The target is a MoaD/ThiS family protein from unclassified Anaerolineae.

Target sequence: MNVNFYATLRLITGKKTVSLDHLPDGVTVREVLEECFKLYPALRAELMKNDQEMLGHVHFFVNGRDVPYLPDVLETRISRSDKLDVFPAVGGGSGWGNGW

Starting minibinder sequence: MVEKIKKLIRKYPLDKKLADRLIELIDKHGDEDEDVKAVYMLYRFYVKRGEASDEVIETLIQILEYA

Backbone model:
Amino acid sequence: MNVNFYATLRLITGKKTVSLDHLPDGVTVREVLEECFKLYPALRAELMKNDQEMLGHVHFFVNGRDVPYLPDVLETRISRSDKLDVFPAVGGGSGWGNGW
Amino acid sequence: MVEKIKKLIRKYPLDKKLADRLIELIDKHGDEDEDVKAVYMLYRFYVKRGEASDEVIETLIQILEYA
């Protein structure tokens, strides 16, 4: 499955798209993120507030739908055919979920 | 898609210099560029929430500059 990274995240990955072809259909968004963090440890600080939550204004879109607004959030299950787009904190600020 | 983005930017005219720069980059990349498609998706998300800002526009510019 393919994960598309944008903006400054590409400085960390060195490429637009990271392929995780060993992951089966039905893995969670969390499992996808953890595999990305194994490959590119610096991504964790850019995307995660803690082990349970992404940073505010960070976006992980599954077919154009942002993960924090999906019912299962990080436990959302995805398939190899889903379009995965990951953006750094939009607007230069993290912490929408922190009461800014 | 380019025209849809331009209409959206003009409807919510934040900083003119930022808007003009974003439009210039969108025109440079063209309608079928995946980064332009991503910019449209992301801006529409913020506009629908009433949360579009100059900072959002700056991030969109960054996306296209790193394309």
């Amino acid at each position: 499955m393919n994960v598309n990274f944008y903006a400054t995240l590409r400085l960390i990955t060195g490429k637009k798209t990271v392929s995780l072809d060993h992951l089966p259909d039905g893995v969670t968004v969390r499992e996808v993120l953890e595999e990305c963090f194994k490959l590119y440890p610096a991504l964790r600080a850019e995307l995660m507030k803690n082990d349970q939550e992404m940073l505010g204004h960070v976006h992980f879109f599954v077919n154009g739908r942002d993960v924090p607004y999906l019912p299962d959030v990080l436990e959302t299950r995805i398939s190899r055919s889903d379009k995965l787009d990951v953006f750094p904190a939009v607007g230069g600020g993290s912490g929408w979920g922190n009461g800014w | 898609m380019v025209e849809k983005i331009k209409k959206l930017i003009r409807k919510y005219p934040l900083d003119k210099k930022l808007a003009d720069r974003l439009i210039e980059l969108i025109d440079k990349h063209g309608d079928e560029d995946e980064d332009v498609k991503a910019v449209y998706m992301l801006y529409r998300f913020y506009v629908k929430r009433g949360e579009a800002s100059d900072e959002v526009i700056e991030t969109l510019i960054q996306i296209l500059e790193y394309a």

All structures and binding effects described here are computed predictions, and none is an experimental finding.

## Candidate 1: positions 53 and 58

The binder changes Ser53 to Asn in a loop and Glu58 to Lys in helix 4. Neither original residue keeps a contact with the target.

The pair is predicted to be harmless, and the starting design remains the current lead. The new side chains also stay off the target, which probably explains the tie, although binder Asp35 gains a salt bridge to target Lys16.

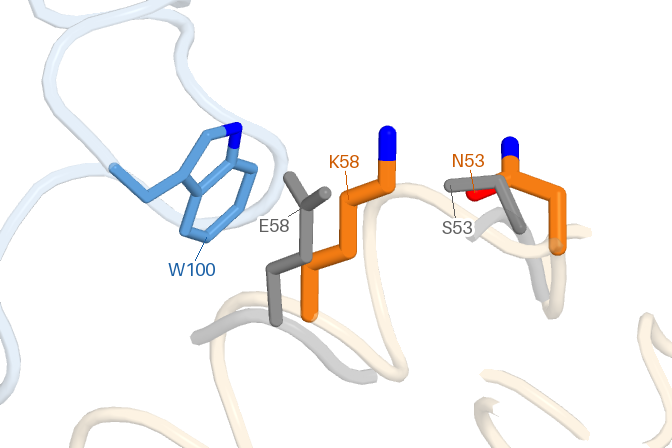
Binder mutations Glu58 to Lys and Ser53 to Asn with target Trp100, showing old side chains in gray, new ones in orange and the target in blue. The close-ups each come from a single predicted structure, whose polar contacts are dashed; the discussion ignores those that don't recur across predictions.

## Candidate 2: positions 42 and 59

Next come Leu42 to Ile in helix 3 and Thr59 to Leu in helix 4. The original leucine lies against target His59, Phe61, Phe87 and Val90. The threonine touches target Val90 and hydrogen-bonds to the backbone of target Gly91.

By the score this is a draw, so neither mutation is kept. Ile42 holds the three target rings but gives up the valine, while Leu59 trades the threonine's contacts for target Pro88. An aliphatic side chain of leucine's size seems adequate at 42 in this setting.

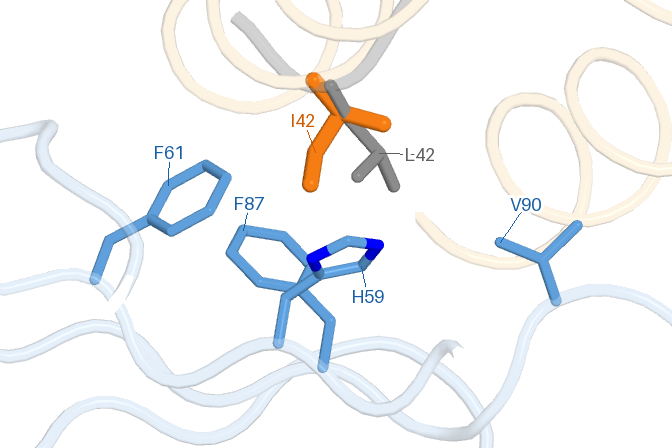
Binder Leu42 to Ile with target His59, Phe61, Phe87 and Val90.

## Candidate 3: positions 20, 29, 44 and 59

This candidate combines Asp20 to Asn and His29 to Tyr in helix 2, Arg44 to Ser in helix 3, and Thr59 to Ala. Of the old residues, only the threonine steadily engages the target, at its Val90 and Gly91.

The result is superior by the score and becomes the current lead. Ala59 rests against target Val90 and Trp96, binder Asp35 pairs with target Lys16, and binder Leu42 loses target Val90. The threonine's hydrogen bond appears dispensable. A small methyl group may fit here more easily, but the gain cannot be assigned to any one mutation.

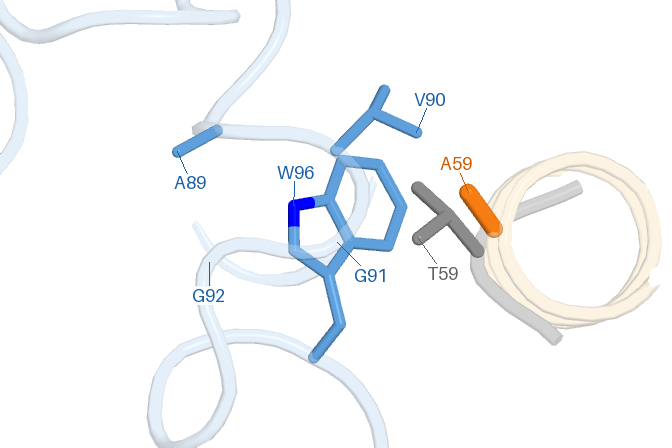
Binder Thr59 to Ala with target Ala89, Val90, Gly91, Gly92 and Trp96.

## Candidate 4: positions 46 and 67

The mutations are Tyr46 to Trp in helix 3 and Ala67 to Glu at the binder's C terminus. Tyr46 hydrogen-bonds to target His59 and lies against both that ring and target Val90. Ala67 only grazes target Arg10 and Lys16.

Together they are predicted to be very harmful. No reliable bound arrangement emerges, so there are no new contacts to read. The larger indole, lacking tyrosine's hydroxyl, may fit poorly beside the histidine, though the glutamate could contribute.

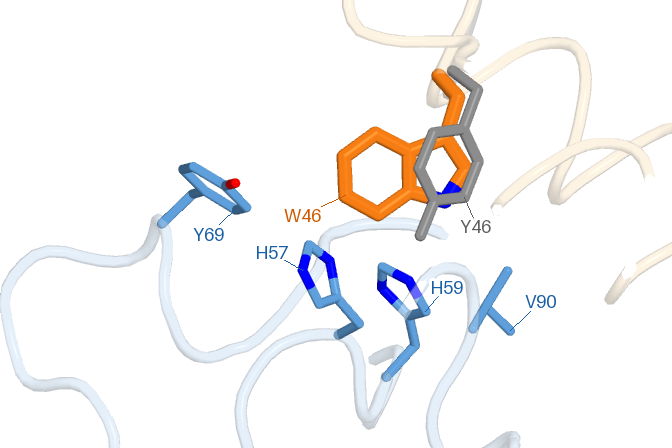
Binder Tyr46 to Trp with target His57, His59, Tyr69 and Val90.

## Candidate 5: positions 38 and 55

Here Ala38 to Ser in helix 3 accompanies Glu55 to His in helix 4. The alanine nestles against target Tyr6 and Phe87, and the glutamate touches target Gly91.

The candidate is far inferior by the score and cannot be placed on the target with confidence. Burying a hydroxyl against aromatic rings without a hydrogen-bond partner would be costly, which makes serine a plausible cause, but it is not tested alone.

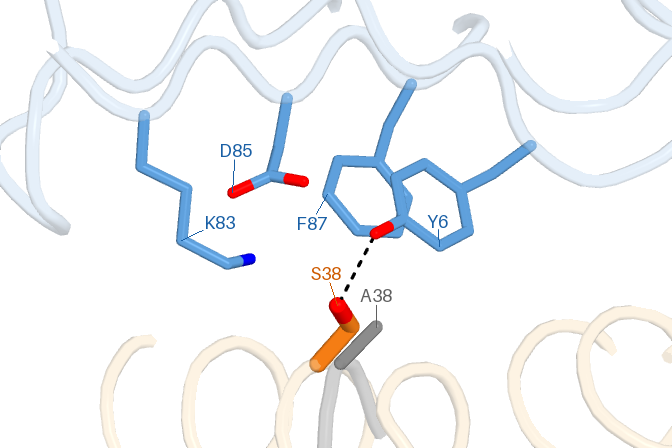
Binder Ala38 to Ser with target Tyr6, Lys83, Asp85 and Phe87.

## Candidate 6: positions 26 and 57

Two binder isoleucines change, Ile26 to Ala in helix 2 and Ile57 to Leu in helix 4. Neither has a lasting target contact.

The pair is predicted to be helpful, and both mutations enter the current lead. The new residues remain off the interface, while binder Asp35 picks up target Tyr6 and loses its salt bridge to target Lys16. The helices may settle together differently, but the contacts do not really explain the gain.

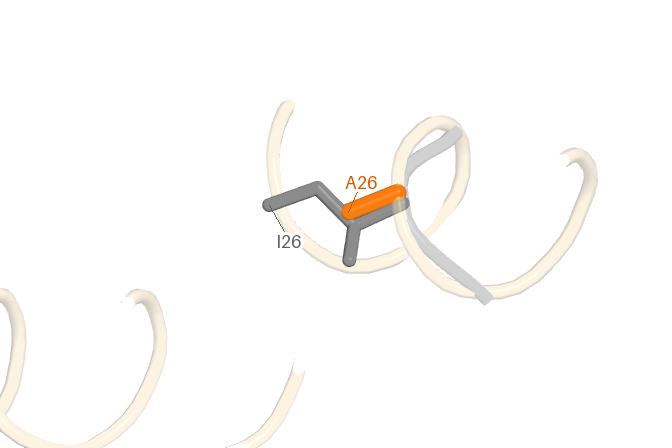
Binder Ile26 to Ala, with no target residue near enough to show.

## Candidate 7: positions 45, 46, 61 and 66

Helix 3 takes Phe45 to Glu and Tyr46 to Ile, and helix 4 takes Ile61 to Glu and Tyr66 to Glu. Phe45 covers target His59, Phe61, Asp66 and Tyr69, Tyr46 engages target His59 and Val90, and Ile61 has no regular partner across the interface. Tyr66 lies on target Ala7, Thr8 and Leu11 and makes a backbone hydrogen bond with target Arg10.

The score puts this set far below the current lead, and no dependable complex forms. Removing three contacting rings probably strips away much of the packing, and Glu45 could also repel target Asp66.

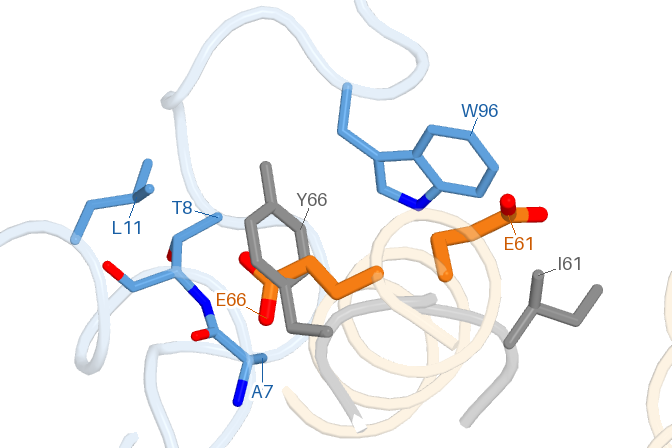
Binder Tyr66 to Glu and Ile61 to Glu, overlaid on the earlier design's pose, with target Ala7, Thr8, Leu11 and Trp96.

## Candidate 8: positions 42, 58, 62 and 67

Leu42 to Ile returns, now with Glu58 to Phe, Gln62 to His and Ala67 to Ile. Leu42 meets target His59, Phe61 and Phe87, and Gln62 in helix 4 meets target Ala7 and Thr8. Glu58 holds no target contact, and Ala67 brushes target Arg10 and Lys16.

This combination is predicted to be strongly harmful, leaving the binder's placement uncertain. Because Ile42 is tolerated in candidate 2, suspicion falls more on the other mutations, although the surrounding sequence has since changed.

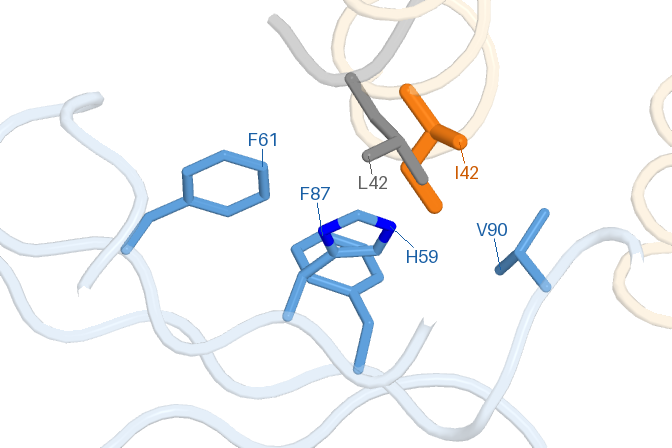
Binder Leu42 to Ile among target His59, Phe61, Phe87 and Val90.

## Candidate 9: positions 32 and 53

Glu32 to Asp and Ser53 to Asn both alter binder loop residues with no persistent target contact.

The candidate is inferior by the score and is set aside. Neither replacement engages the target, so the contacts offer no explanation. Asn53 is tolerated in candidate 1, which hints that the shorter aspartate suits its loop less well.

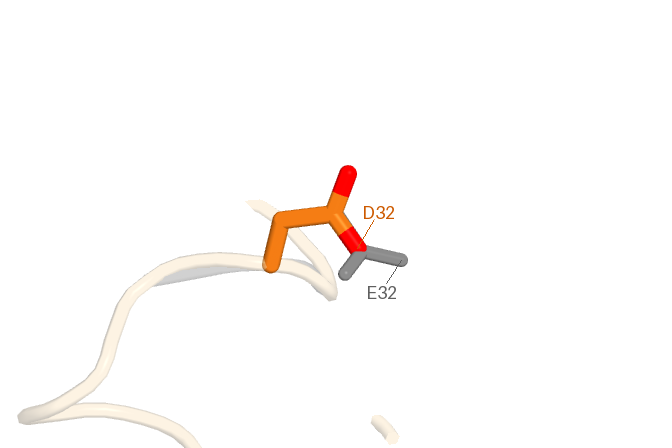
Binder Glu32 to Asp, with no target residue within drawing range.

## Candidate 10: positions 43 and 53

Ser53 to Asn is now paired with Tyr43 to Phe in helix 3. Neither old side chain steadily touches the target.

These mutations are predicted to be harmless but bring no gain, and the current lead stands. Both new residues stay out of the interface. The hydroxyl of binder Tyr43 seems unnecessary, and another tie involving Asn53 points further toward Asp32 as the trouble in candidate 9.

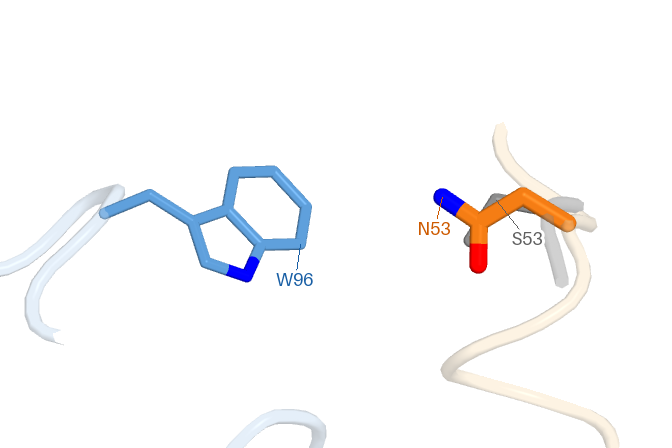
Binder Ser53 to Asn with target Trp96.

## Candidate 11: positions 45, 49, 56 and 63

The binder receives Phe45 to Val and Arg49 to Val in helix 3, plus Val56 to Thr and Ile63 to Phe in helix 4. Phe45 spans target His59, Phe61, Asp66 and Tyr69, and Arg49 lies along that tyrosine and hydrogen-bonds to it. Val56 skims target Val90, while Ile63 fits against target Tyr6 and Phe87.

By the score the result is greatly inferior, with no trustworthy binding mode. Valines are probably too short to reach target Tyr69, and a ring at 63 may crowd its neighbors. These effects cannot be separated here.

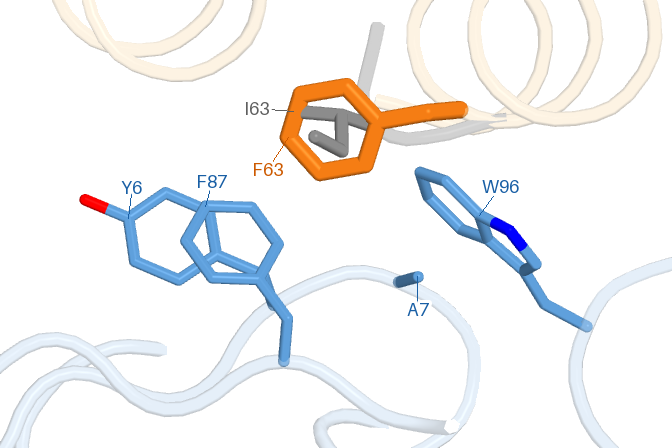
Binder Ile63 to Phe with target Tyr6, Ala7, Phe87 and Trp96.

## Candidate 12: positions 42 and 45

Leu42 to Trp and Phe45 to Leu affect adjacent turns of helix 3. Both old residues touch target His59 and Phe61, with Leu42 also reaching target Phe87 and Phe45 reaching target Asp66 and Tyr69.

The exchange is predicted to be very harmful. Trp42 keeps the leucine's partners, but Leu45 retains only target Phe61, and binder Tyr46 loses target Val90. A new salt bridge from binder Arg49 to target Asp66 does not compensate. The likely problem is lost coverage at 45, perhaps compounded by excess bulk at 42.

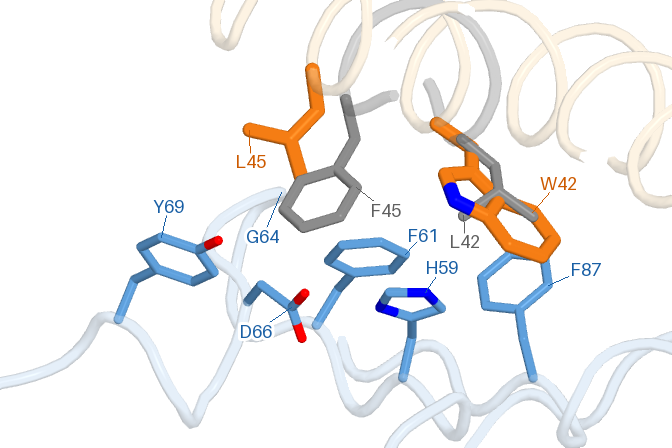
Binder Leu42 to Trp and Phe45 to Leu with target His59, Phe61, Gly64, Asp66, Tyr69 and Phe87.

## Candidate 13: positions 49 and 65

Arg49 to Asp comes with Glu65 to Leu in helix 4. The arginine leans on target Tyr69 and hydrogen-bonds to it, whereas the glutamate has no stable target partner.

This candidate is markedly inferior by the score. Asp49 hardly reaches the tyrosine, and Leu65 stays off the target. Binder Met41 loses target Gly64, binder Gln62 loses target Ala7, and binder Asp35 swaps target Tyr6 for Lys16. Aspartate seems too short to replace arginine, and its charge may be unwelcome near target Asp66.

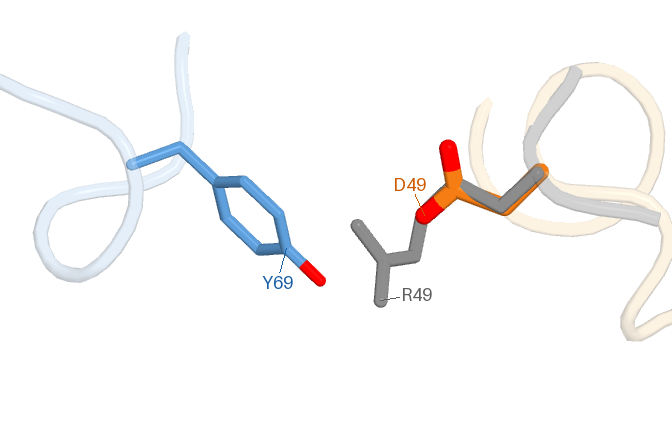
Binder Arg49 to Asp with target Tyr69.

## Candidate 14: positions 49 and 63

The mutations are Arg49 to Lys and Ile63 to Leu. The arginine engages target Tyr69, and the isoleucine sits against target Tyr6 and Phe87.

Although chemically conservative, the pair is predicted to be strongly harmful. Leu63 keeps both partners, but Lys49 loses the hydrogen bond and only brushes the tyrosine. Binder Met41 and Gln62 again lose target Gly64 and Ala7, while contacts to target Lys16 and Trp96 appear elsewhere. Alongside candidate 13, this suggests that arginine's flat guanidinium matters beyond its charge, though the altered shape at 63 may also cost something.

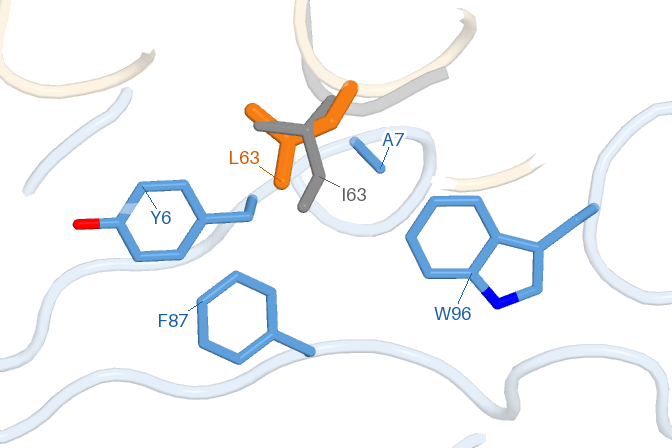
Binder Ile63 to Leu with target Tyr6, Ala7, Phe87 and Trp96.

## Candidate 15: positions 41, 46, 58 and 67

This set comprises Met41 to Ile, Tyr46 to Lys, Glu58 to Tyr and Ala67 to Met. From helix 3, Met41 stretches across target Phe61, Gly64, Asp85 and Phe87, and Tyr46 holds target His59 and Val90. Glu58 has no steady partner, and Ala67 lightly touches target Arg10 and Lys16.

The outcome is far inferior by the score. Ile41 keeps only target Phe61. Lys46 preserves the tyrosine's contacts and adds a hydrogen bond to the backbone of target Val90, Tyr58 meets target Trp96 and Trp100, and Met67 remains marginal. Binder Gln62 leaves target Ala7 and Thr8 for Trp100. New contacts with the target's C-terminal tail apparently cannot replace packing at the center.

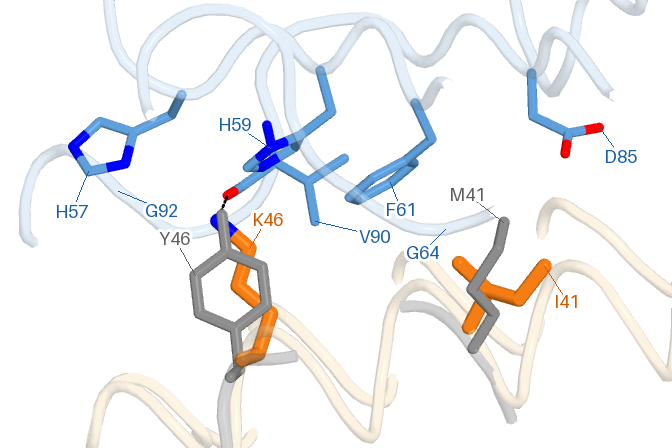
Binder Tyr46 to Lys and Met41 to Ile with target His57, His59, Phe61, Gly64, Asp85, Val90 and Gly92.

## Candidate 16: positions 34, 41, 42 and 65

Glu34 to Asn, Met41 to Asn and Leu42 to Asp in helix 3 join Glu65 to Asp. Met41 and Leu42 share target Phe61 and Phe87 among their partners. Glu34 grazes target Tyr6 and Lys83, and Glu65 makes no lasting contact.

These mutations are predicted to be severely harmful, and the binder finds no convincing position. Short polar groups at 41 and 42 would have to shed water against phenylalanine rings for little return, which is the likeliest explanation.

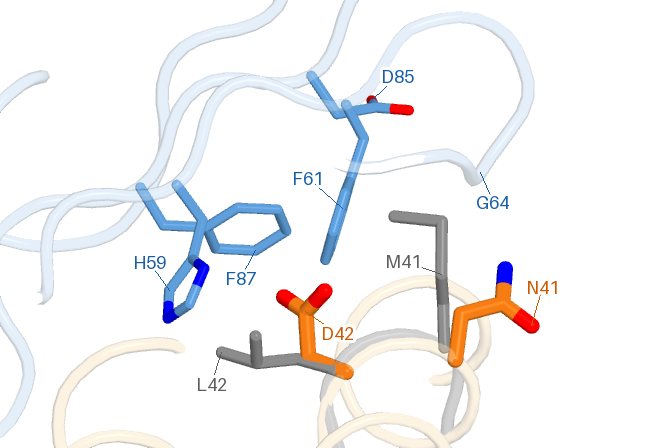
Binder Leu42 to Asp and Met41 to Asn, superimposed on the earlier design's pose, with target His59, Phe61, Gly64, Asp85 and Phe87.

## Candidate 17: positions 34, 42, 58 and 66

The binder takes Glu34 to Ile, Leu42 to Tyr, Glu58 to Ile and Tyr66 to Phe. The glutamates make little or no target contact. Leu42 touches target His59, Phe61 and Phe87, and Tyr66 engages target Ala7, Thr8, Arg10 and Leu11.

The candidate is inferior by a wide margin in the score. Tyr42 misses target Phe61, and Phe66 loses target Thr8 and the hydrogen bond with target Arg10. The isoleucines add little, while binder Tyr46 and Gln62 lose target Val90 and Thr8, respectively. As in candidate 12, a large ring at 42 may disturb nearby packing, though the losses at 66 could matter as much.

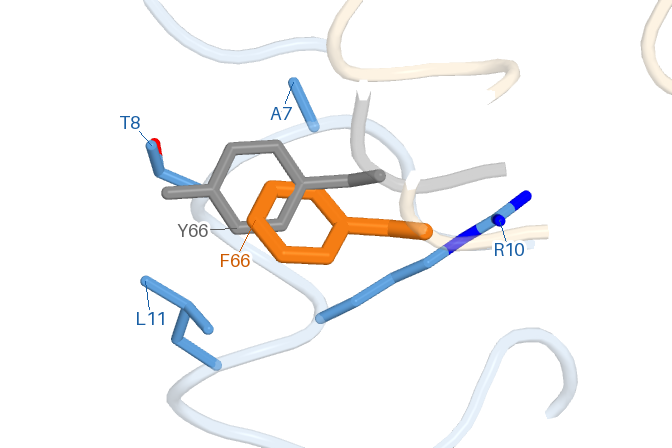
Binder Tyr66 to Phe with target Ala7, Thr8, Arg10 and Leu11.

## Candidate 18: positions 7 and 33

Lys7 to Glu in helix 1 is combined with Asp33 to Ser in the loop before helix 3. Neither binder residue has a sustained target contact.

The pair is predicted to be helpful and joins the current lead. Neither new residue engages the target, and binder Asp35 loses its packing against target Tyr6, so the contacts do not account for the improvement. An effect on the binder's own fold or charge distribution is possible.

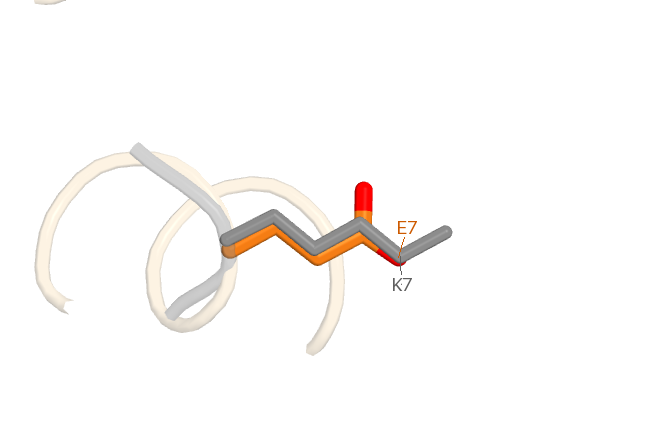
Binder Lys7 to Glu, with no target residue close enough to appear.

## What this target wants

Candidate 18 is the best design overall, far superior to the start by the score and with a confidently predicted interface. It carries Lys7 to Glu, Asp20 to Asn, Ile26 to Ala, His29 to Tyr, Asp33 to Ser, Arg44 to Ser, Ile57 to Leu and Thr59 to Ala.

Final sequence: MVEKIKELIRKYPLDKKLANRLIELADKYGDESEDVKAVYMLYSFYVKRGEASDEVLEALIQILEYA

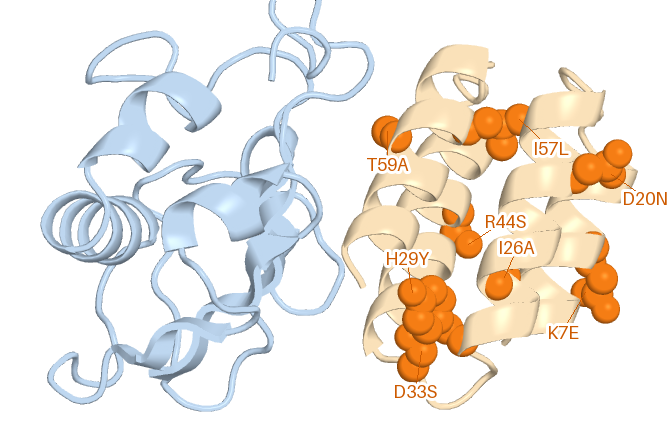
The whole final complex, with the target in pale blue, the binder in pale orange and side chains that differ from the start as orange spheres.

The predictions favor a closely fitted nonpolar face on helix 3, laid over target Tyr6, His59, Phe61 and Phe87. On the binder, that means a small alanine at 38, a long flexible methionine at 41, a medium aliphatic residue at 42 and a phenylalanine at 45. Polar contacts border this patch: binder Tyr46 hydrogen-bonds to target His59, binder Arg49 hydrogen-bonds to target Tyr69, and binder Asp35 forms salt bridges with target Arg10 and Lys16.

On helix 4, the favored arrangement puts Ala59 against target Val90, Ile63 against target Tyr6 and Phe87, and Gln62 and Tyr66 over target Ala7 and Thr8. That tyrosine also reaches target Arg10 and Leu11.

The predictions disfavor polar residues at 38, 41 and 42, large rings at 42, smaller side chains at 45, and replacement of binder Tyr46, Arg49 or Tyr66. Because the mutations come in groups, each of these preferences is an inference. Every predicted gain leaves the central residues intact and changes only position 59 or residues outside the interface.